Researcher: The target is the N-acetyltransferase YjcF.

Target sequence: MQSKLITELTDLETTFHIRKEVFVKEQGVPLEDEFDTYDQIGEACKHILVYYNELPVGTGRIRFVDGMGKLERICILKDYRKYGLGKVIIQKLEEIARNKEANKVKLHGQTQAEGFYEKLGYQTSSDVFMEDGIPHILMTKVLS

Starting binder: QENEEFFKEIGKFLKIMFKYVEKNQKFAGAYYKFKFQVEDEGGNISSQEKLRKKAKELLEAIKQ

The predicted pose of the binder on its target:
């Protein structure tokens, strides 16, 4: 399998280890700010793992607000960023949004990732804003 | 030694907390955040009393 919707607490723990490595350790997000009440298995937020040769190396989550899916916490372990797995993460989260009948998705993308999301059909919908000390833009996509 | 006894004590709190988290995943994020904090700071004796206090407070919140 290349990606998996999480239904078990042990898989959720694996996503937390990946997020700690990338967001906390590598990017410097304070530990107390990284985890929130959406970090549970349930209907309000869905979590995924992405694999390289059966090793879990990437993750993302999607929240559902007013019929729209918000993609969050998208990351890949440093050594595995060269294998096209970012597209796999986004496509799996969009699949989940479609299964929940959400017609539109959004995300706060770091500005250096704008081109990546544009190739996946996202459009920029805001001016640049700062989030966790990093420049971001709001990007949206209408799902077919 | 002092670190070994601290981690044994905290380990008991973590085992109890996990049993509640398995039954009610509402606290999964808070549980793992604390577990990571213990891993990062627990070897520093100056942090251990703070972590003990946090363990008690988190367990009380989880049990509700």
């Amino acid at each position: 399998m290349q990606s998996k919707l999480i239904t078990e607490l042990t898989d959720l723990e694996t996503t937390f280890h990946i997020r700690k490595e990338v967001f906390v350790k590598e990017q410097g997000v304070p530990l107390e700010d990284e985890f929130d009440t959406y970090d549970q298995i349930g209907e309000a937020c869905k979590h995924i793992l992405v694999y390289y040769n059966e090793l879990p190396v990437g993750t993302g989550r999607i929240r559902f607000v007013d019929g729209m899916g918000k993609l969050e916490r998208i990351c890949i372990l440093k050594d595995y960023r060269k294998y096209g797995l970012g597209k796999v993460i986004i496509q799996k989260l969009e699949e989940i949004a479609r299964n929940k009948e959400a017609n539109k998705v959004k995300l706060h993308g770091q500005t250096q990732a704008e081109g990546f999301y544009e190739k996946l059909g996202y459009q920029t919908s805001s001016d640049v804003f700062m989030e966790d000390g990093i420049p971001h833009i709001l990007m949206t996509k209408v799902l077919s | 030694q002092e670190n070994e006894e601290f981690f044994k004590e905290i380990g008991k709190f973590l085992k109890i907390m996990f049993k509640y988290v398995e039954k009610n995943q509402k606290f999964a994020g808070a549980y793992y955040k604390f577990k990571f904090q213990v891993e990062d700071e627990g070897g520093n004796i100056s942090s251990q009393e703070k972590l003990r206090k946090k363990a008690k407070e988190l367990l009380e919140a989880i049990k509700q």

Modeller: All structures and outcomes here are computed predictions, with no experimental check.

Researcher: What does F18Y do in the binder's first helix?

Modeller: It is predicted to be helpful, and becomes the template. Tyrosine rests against the target's L9 just as phenylalanine does, so the hydrophobic contact survives. The added hydroxyl has no partner in this model, and the contacts alone don't explain the gain.

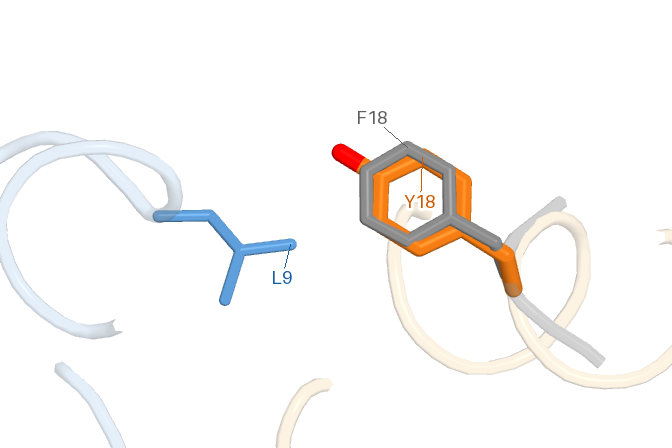
F18Y is shown beside the target's L9, with the old side chain gray, the new one orange and target residues blue. Only one of the repeated predictions is pictured each time, with dashes for its possible hydrogen bonds; only those that persist from model to model count as bonds in the text.

Researcher: And K33Y, in the second helix?

Modeller: Predicted affinity falls, so lysine stays. Both side chains lie against the target's L31, E32 and F35, but tyrosine loses lysine's hydrogen bond to the E32 backbone. A flexible, positively charged chain probably suits this acidic stretch better than a rigid ring.

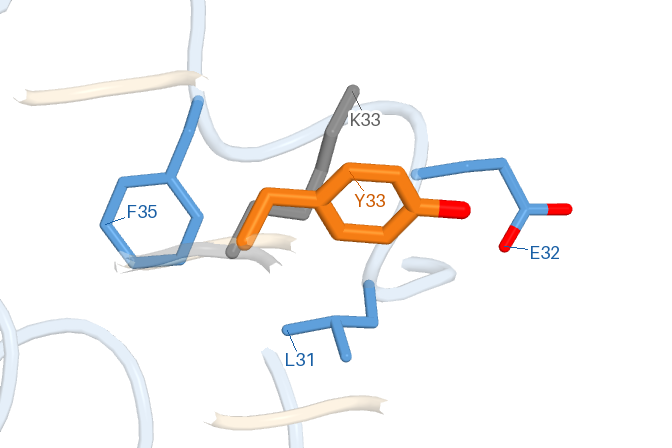
K33Y is shown with the target's L31, E32 and F35.

Researcher: What about Y32T, next door?

Modeller: That is expected to hurt, and is dropped. Tyrosine spans the target's E13 and F16, whereas threonine reaches only F16. The binder's Y18 picks up E13, hydrogen bond included, but its K33 loses the target's F35. The short side chain seems to leave this patch underfilled.

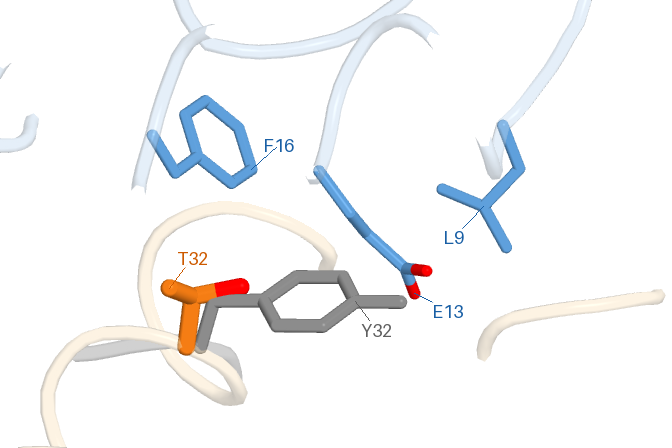
Y32T is shown with the target's L9, E13 and F16.

Researcher: How does D40V fare, further along that helix?

Modeller: It is predicted to be harmful, so the template keeps aspartate. The binder's D40 forms a salt bridge with the target's K20, while valine makes no lasting contact. The binder's E39 takes over the bridge and Y18 engages E13, but K33 loses the target's L31. Removing an acid near K20 may be the cost, and valine is also a poorer helix former than most residues.

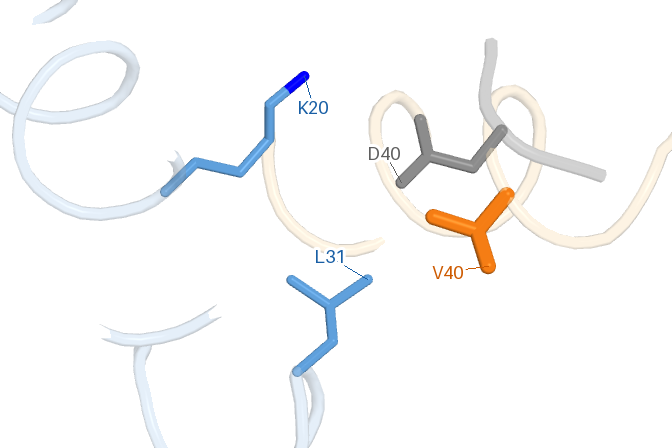
D40V is shown with the target's K20 and L31.

Researcher: Back in the first helix, what happens with V21G?

Modeller: Predicted affinity falls sharply, and valine is retained. It only grazes the target's L9 in this template, yet with glycine the complex can no longer be placed reliably. Glycine removes a hydrophobic side chain and loosens helices, so the damage could involve the binder's own fold as well as the interface.

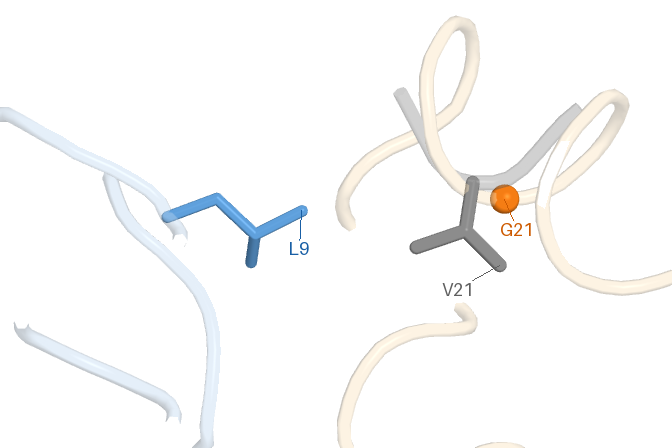
V21G is shown with the target's L9.

Researcher: What does N24S do in the loop between those helices?

Modeller: It is expected to help, and joins Y18 in the template. Neither asparagine nor serine stays in contact with the target, so the interface offers no explanation. Serine might favor a useful loop shape, but that is a guess.

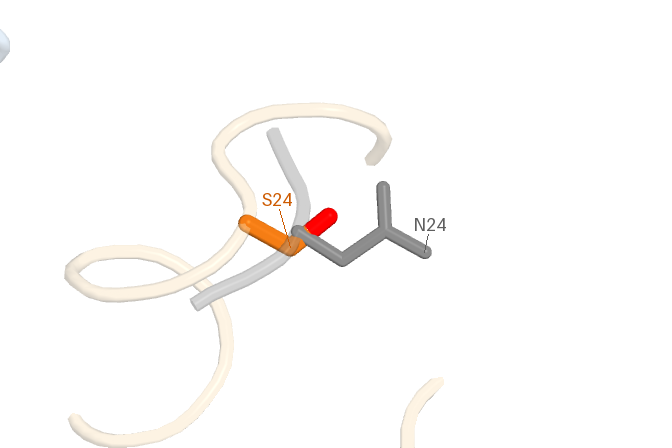
N24S is shown with no target residue near enough to draw.

Researcher: And E22Q, near the end of the first helix?

Modeller: Predicted affinity rises, and the mutation is carried forward. Glutamine brushes the target's L9 as lightly as glutamate does. Elsewhere, the binder's Y18 now lies against E13 and hydrogen bonds to it, and its A28 meets the target's F16. Shedding a negative charge may let the binder settle closer to this acidic surface.

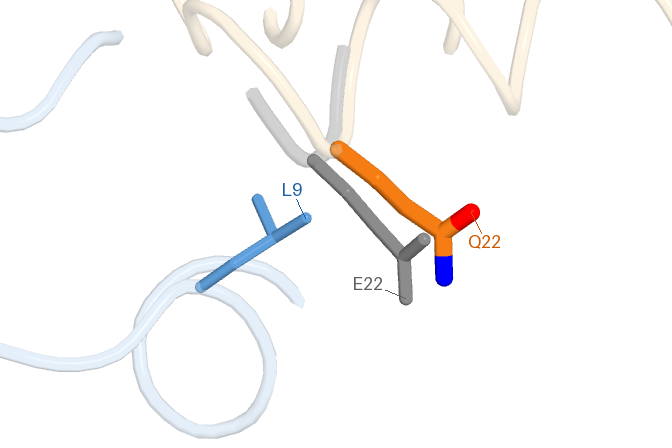
E22Q is shown with the target's L9.

Researcher: What comes of Q25T, in the loop?

Modeller: This step is predicted to be helpful, so T25 enters the template. Glutamine touches the target's L9 and I41. Threonine keeps both, adds the target's Q40 and hydrogen bonds to the I41 backbone. Its compact shape seems to fit here, offering a methyl for the hydrophobic side chains and a hydroxyl for the backbone.

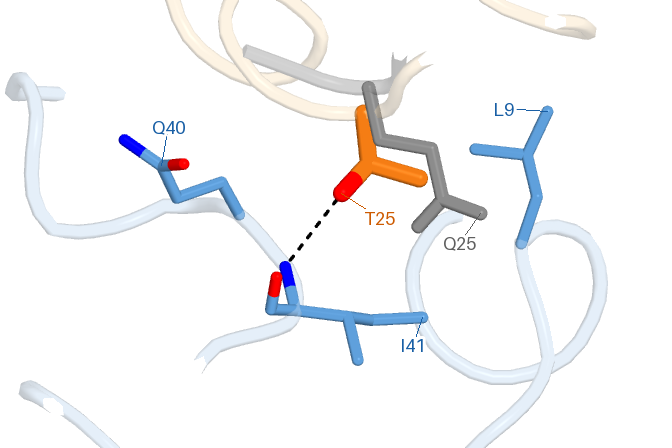
Q25T is shown with the target's L9, Q40 and I41.

Researcher: Suppose the same position takes T25E?

Modeller: That is expected to hurt badly, and threonine stays. Glutamate holds on to the target's L9 but loses Q40, I41 and the backbone hydrogen bond. Since the similarly sized glutamine does reach I41, charge is the likelier problem, especially with the target's D39 in the same loop.

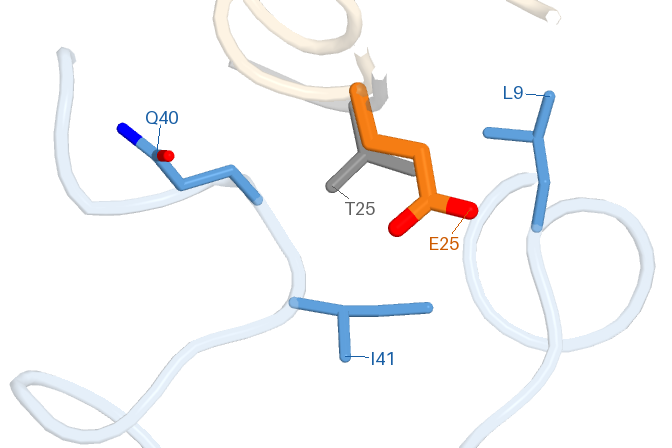
T25E is shown with the target's L9, Q40 and I41.

Researcher: What about Q37E, in the second helix?

Modeller: Predicted affinity drops steeply, so it is discarded. Glutamine just skims the target's L31, and glutamate loses even that. So small a contact hardly accounts for the drop. Repulsion is plausible, because the target's L31 is followed by the acidic E32.

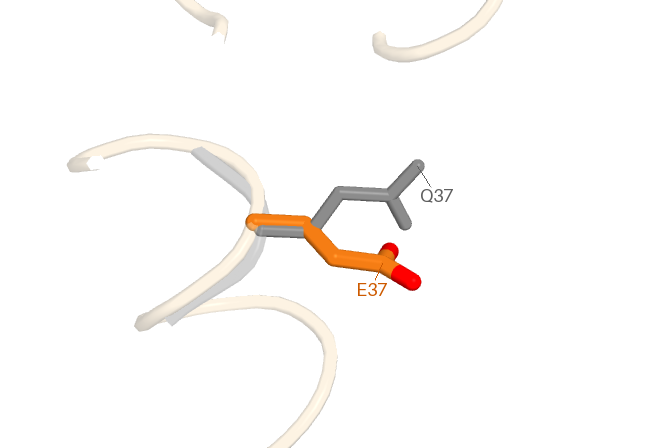
Q37E is shown with the old binder laid onto the new pose and no target residue near enough to draw.

Researcher: How does a positive charge do, with Q22K?

Modeller: It is predicted to be harmless, with no real gain, and Q22 remains. Lysine makes the same faint contact with the target's L9, while the binder's K33 gains a hydrogen bond to the target's F35 backbone. With glutamine and lysine about equal, what seems to matter here is avoiding the negative charge.

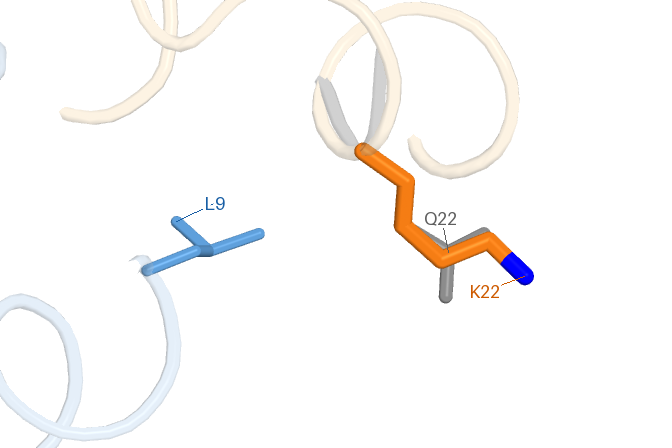
Q22K is shown with the target's L9.

Researcher: And Q37M?

Modeller: Predicted affinity holds level, so the template is unchanged. Methionine lightly touches the target's L31 and E32, where glutamine reaches only L31, and the binder's K33 again bonds to the F35 backbone. Both uncharged side chains are tolerated, which supports charge as the trouble with glutamate.

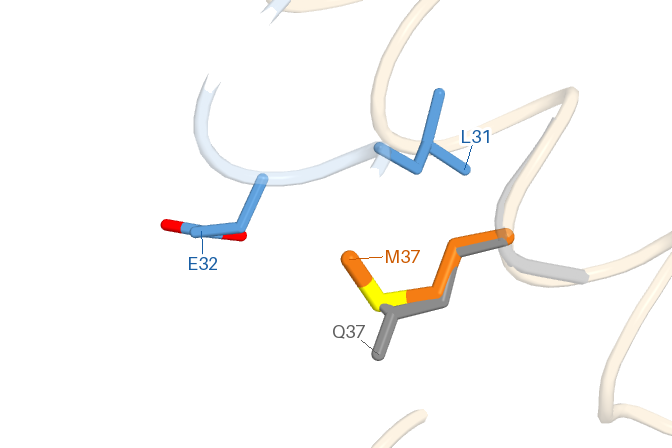
Q37M is shown with the target's L31 and E32.

Researcher: What happens with V21A?

Modeller: It is predicted to be very harmful, and is set aside. Valine now sits firmly against the target's L9, which alanine scarcely reaches. The binder's Y18 also lets go of E13, and its A28 leaves F16. Alanine is a good helix former, so missing hydrophobic bulk is the simplest explanation for both this result and the one with glycine.

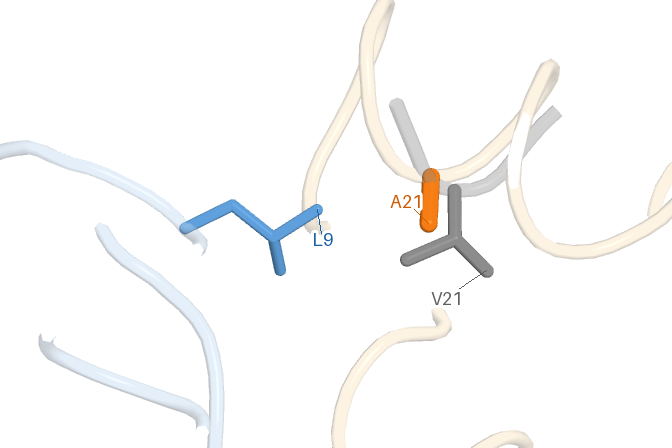
V21A is shown with the target's L9.

Researcher: What does lengthening an acid do, as in D40E?

Modeller: It is expected to make little difference, and aspartate stays. Glutamate gives up the salt bridge to the target's K20 and only brushes L31, while the binder's K33 bonds to the F35 backbone. That particular bridge therefore looks dispensable. Set beside valine, this suggests a preference for an acidic or polar residue without a strict geometry.

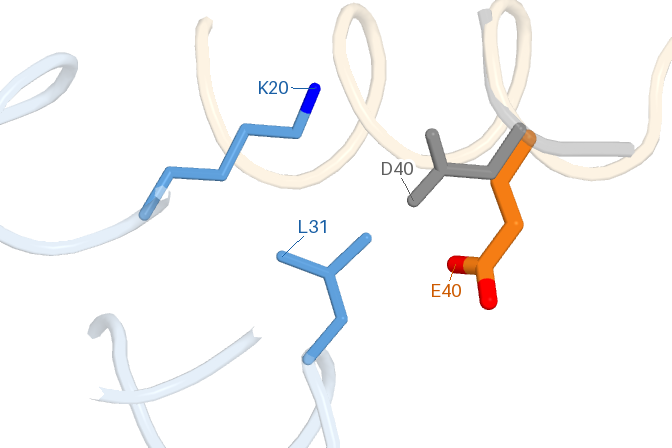
D40E is shown with the target's K20 and L31.

Researcher: And shortening its neighbor, with E39D?

Modeller: That is predicted to be harmless too, and is not adopted. The binder's glutamate is only marginally in contact with the target's K20, and aspartate falls short of it. The bond from K33 to the target's F35 backbone reappears, but it accompanies several neutral mutations and probably matters little.

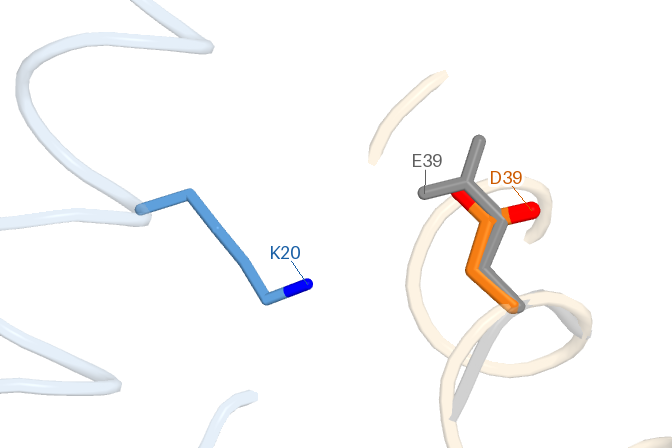
E39D is shown with the target's K20.

Researcher: What about Y32F?

Modeller: Predicted affinity falls a long way, and tyrosine is kept. In the template it touches the target's E13 and F16 and hydrogen bonds to E13. Without the hydroxyl the binder shifts, and the ring lies against the target's F16, F35 and D39. The binder's Y18 trades E13 for the target's Q40 and D39 backbone, A28 meets the target's D36, and V21 loses L9. Together with threonine, this suggests that position 32 needs both the ring's reach and its hydroxyl to hold E13.

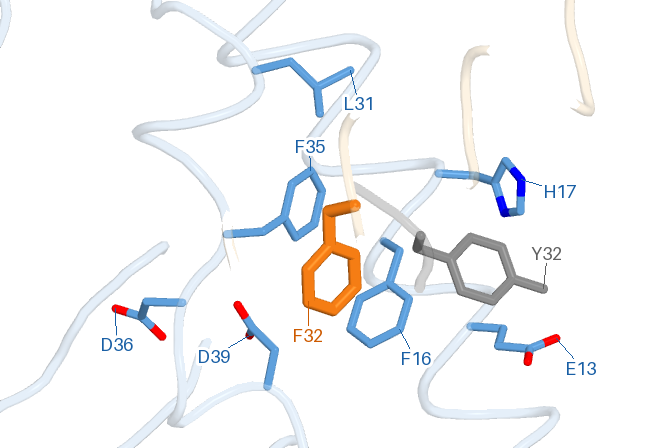
Y32F is shown with target residues including E13, F16, F35 and D39.

Researcher: Which design comes out best overall?

Modeller: The template carrying F18Y, E22Q, N24S and Q25T. It is predicted to bind far better than the starting design, and its interface is modelled with confidence.

Final binder: QENEEFFKEIGKFLKIMYKYVQKSTKFAGAYYKFKFQVEDEGGNISSQEKLRKKAKELLEAIKQ

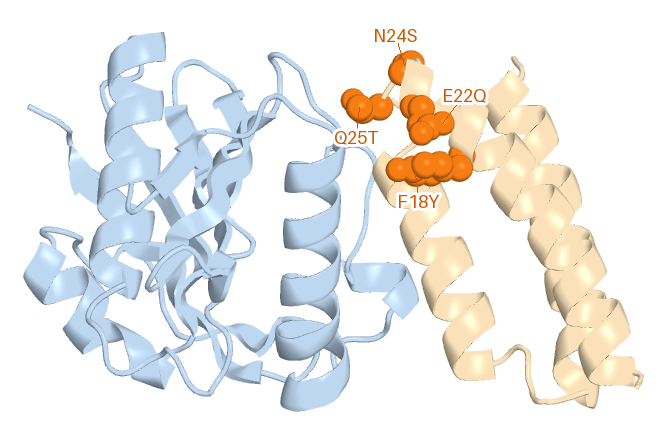
The whole final complex is shown with the target pale blue, the binder pale orange and the side chains that differ from the start as orange spheres.

Researcher: So what does this target want from a binder?

Modeller: The predictions favor covering the target's L9 with a tyrosine at binder position 18 and a hydrophobic side chain of valine's bulk at 21. A compact threonine at 25 reaches L9, Q40 and the I41 backbone. Tyrosine at 32 covers F16 and shares the target's E13 with Y18, and lysine is preferred over tyrosine at 33, along the target's L31, E32 and F35. Serine is favored at 24, for unclear reasons, and either acid serves at 40.

The binder's F36 lies among the target's F16, H17, K20, L31 and F35, its A28 touches F16, and its G29 makes a backbone hydrogen bond with the target's D39. These look important, though no mutation tests them.

The predictions argue against glutamate at binder positions 22, 25 and 37, shrinking V21, putting valine at 40, and taking either the ring or the hydroxyl from Y32.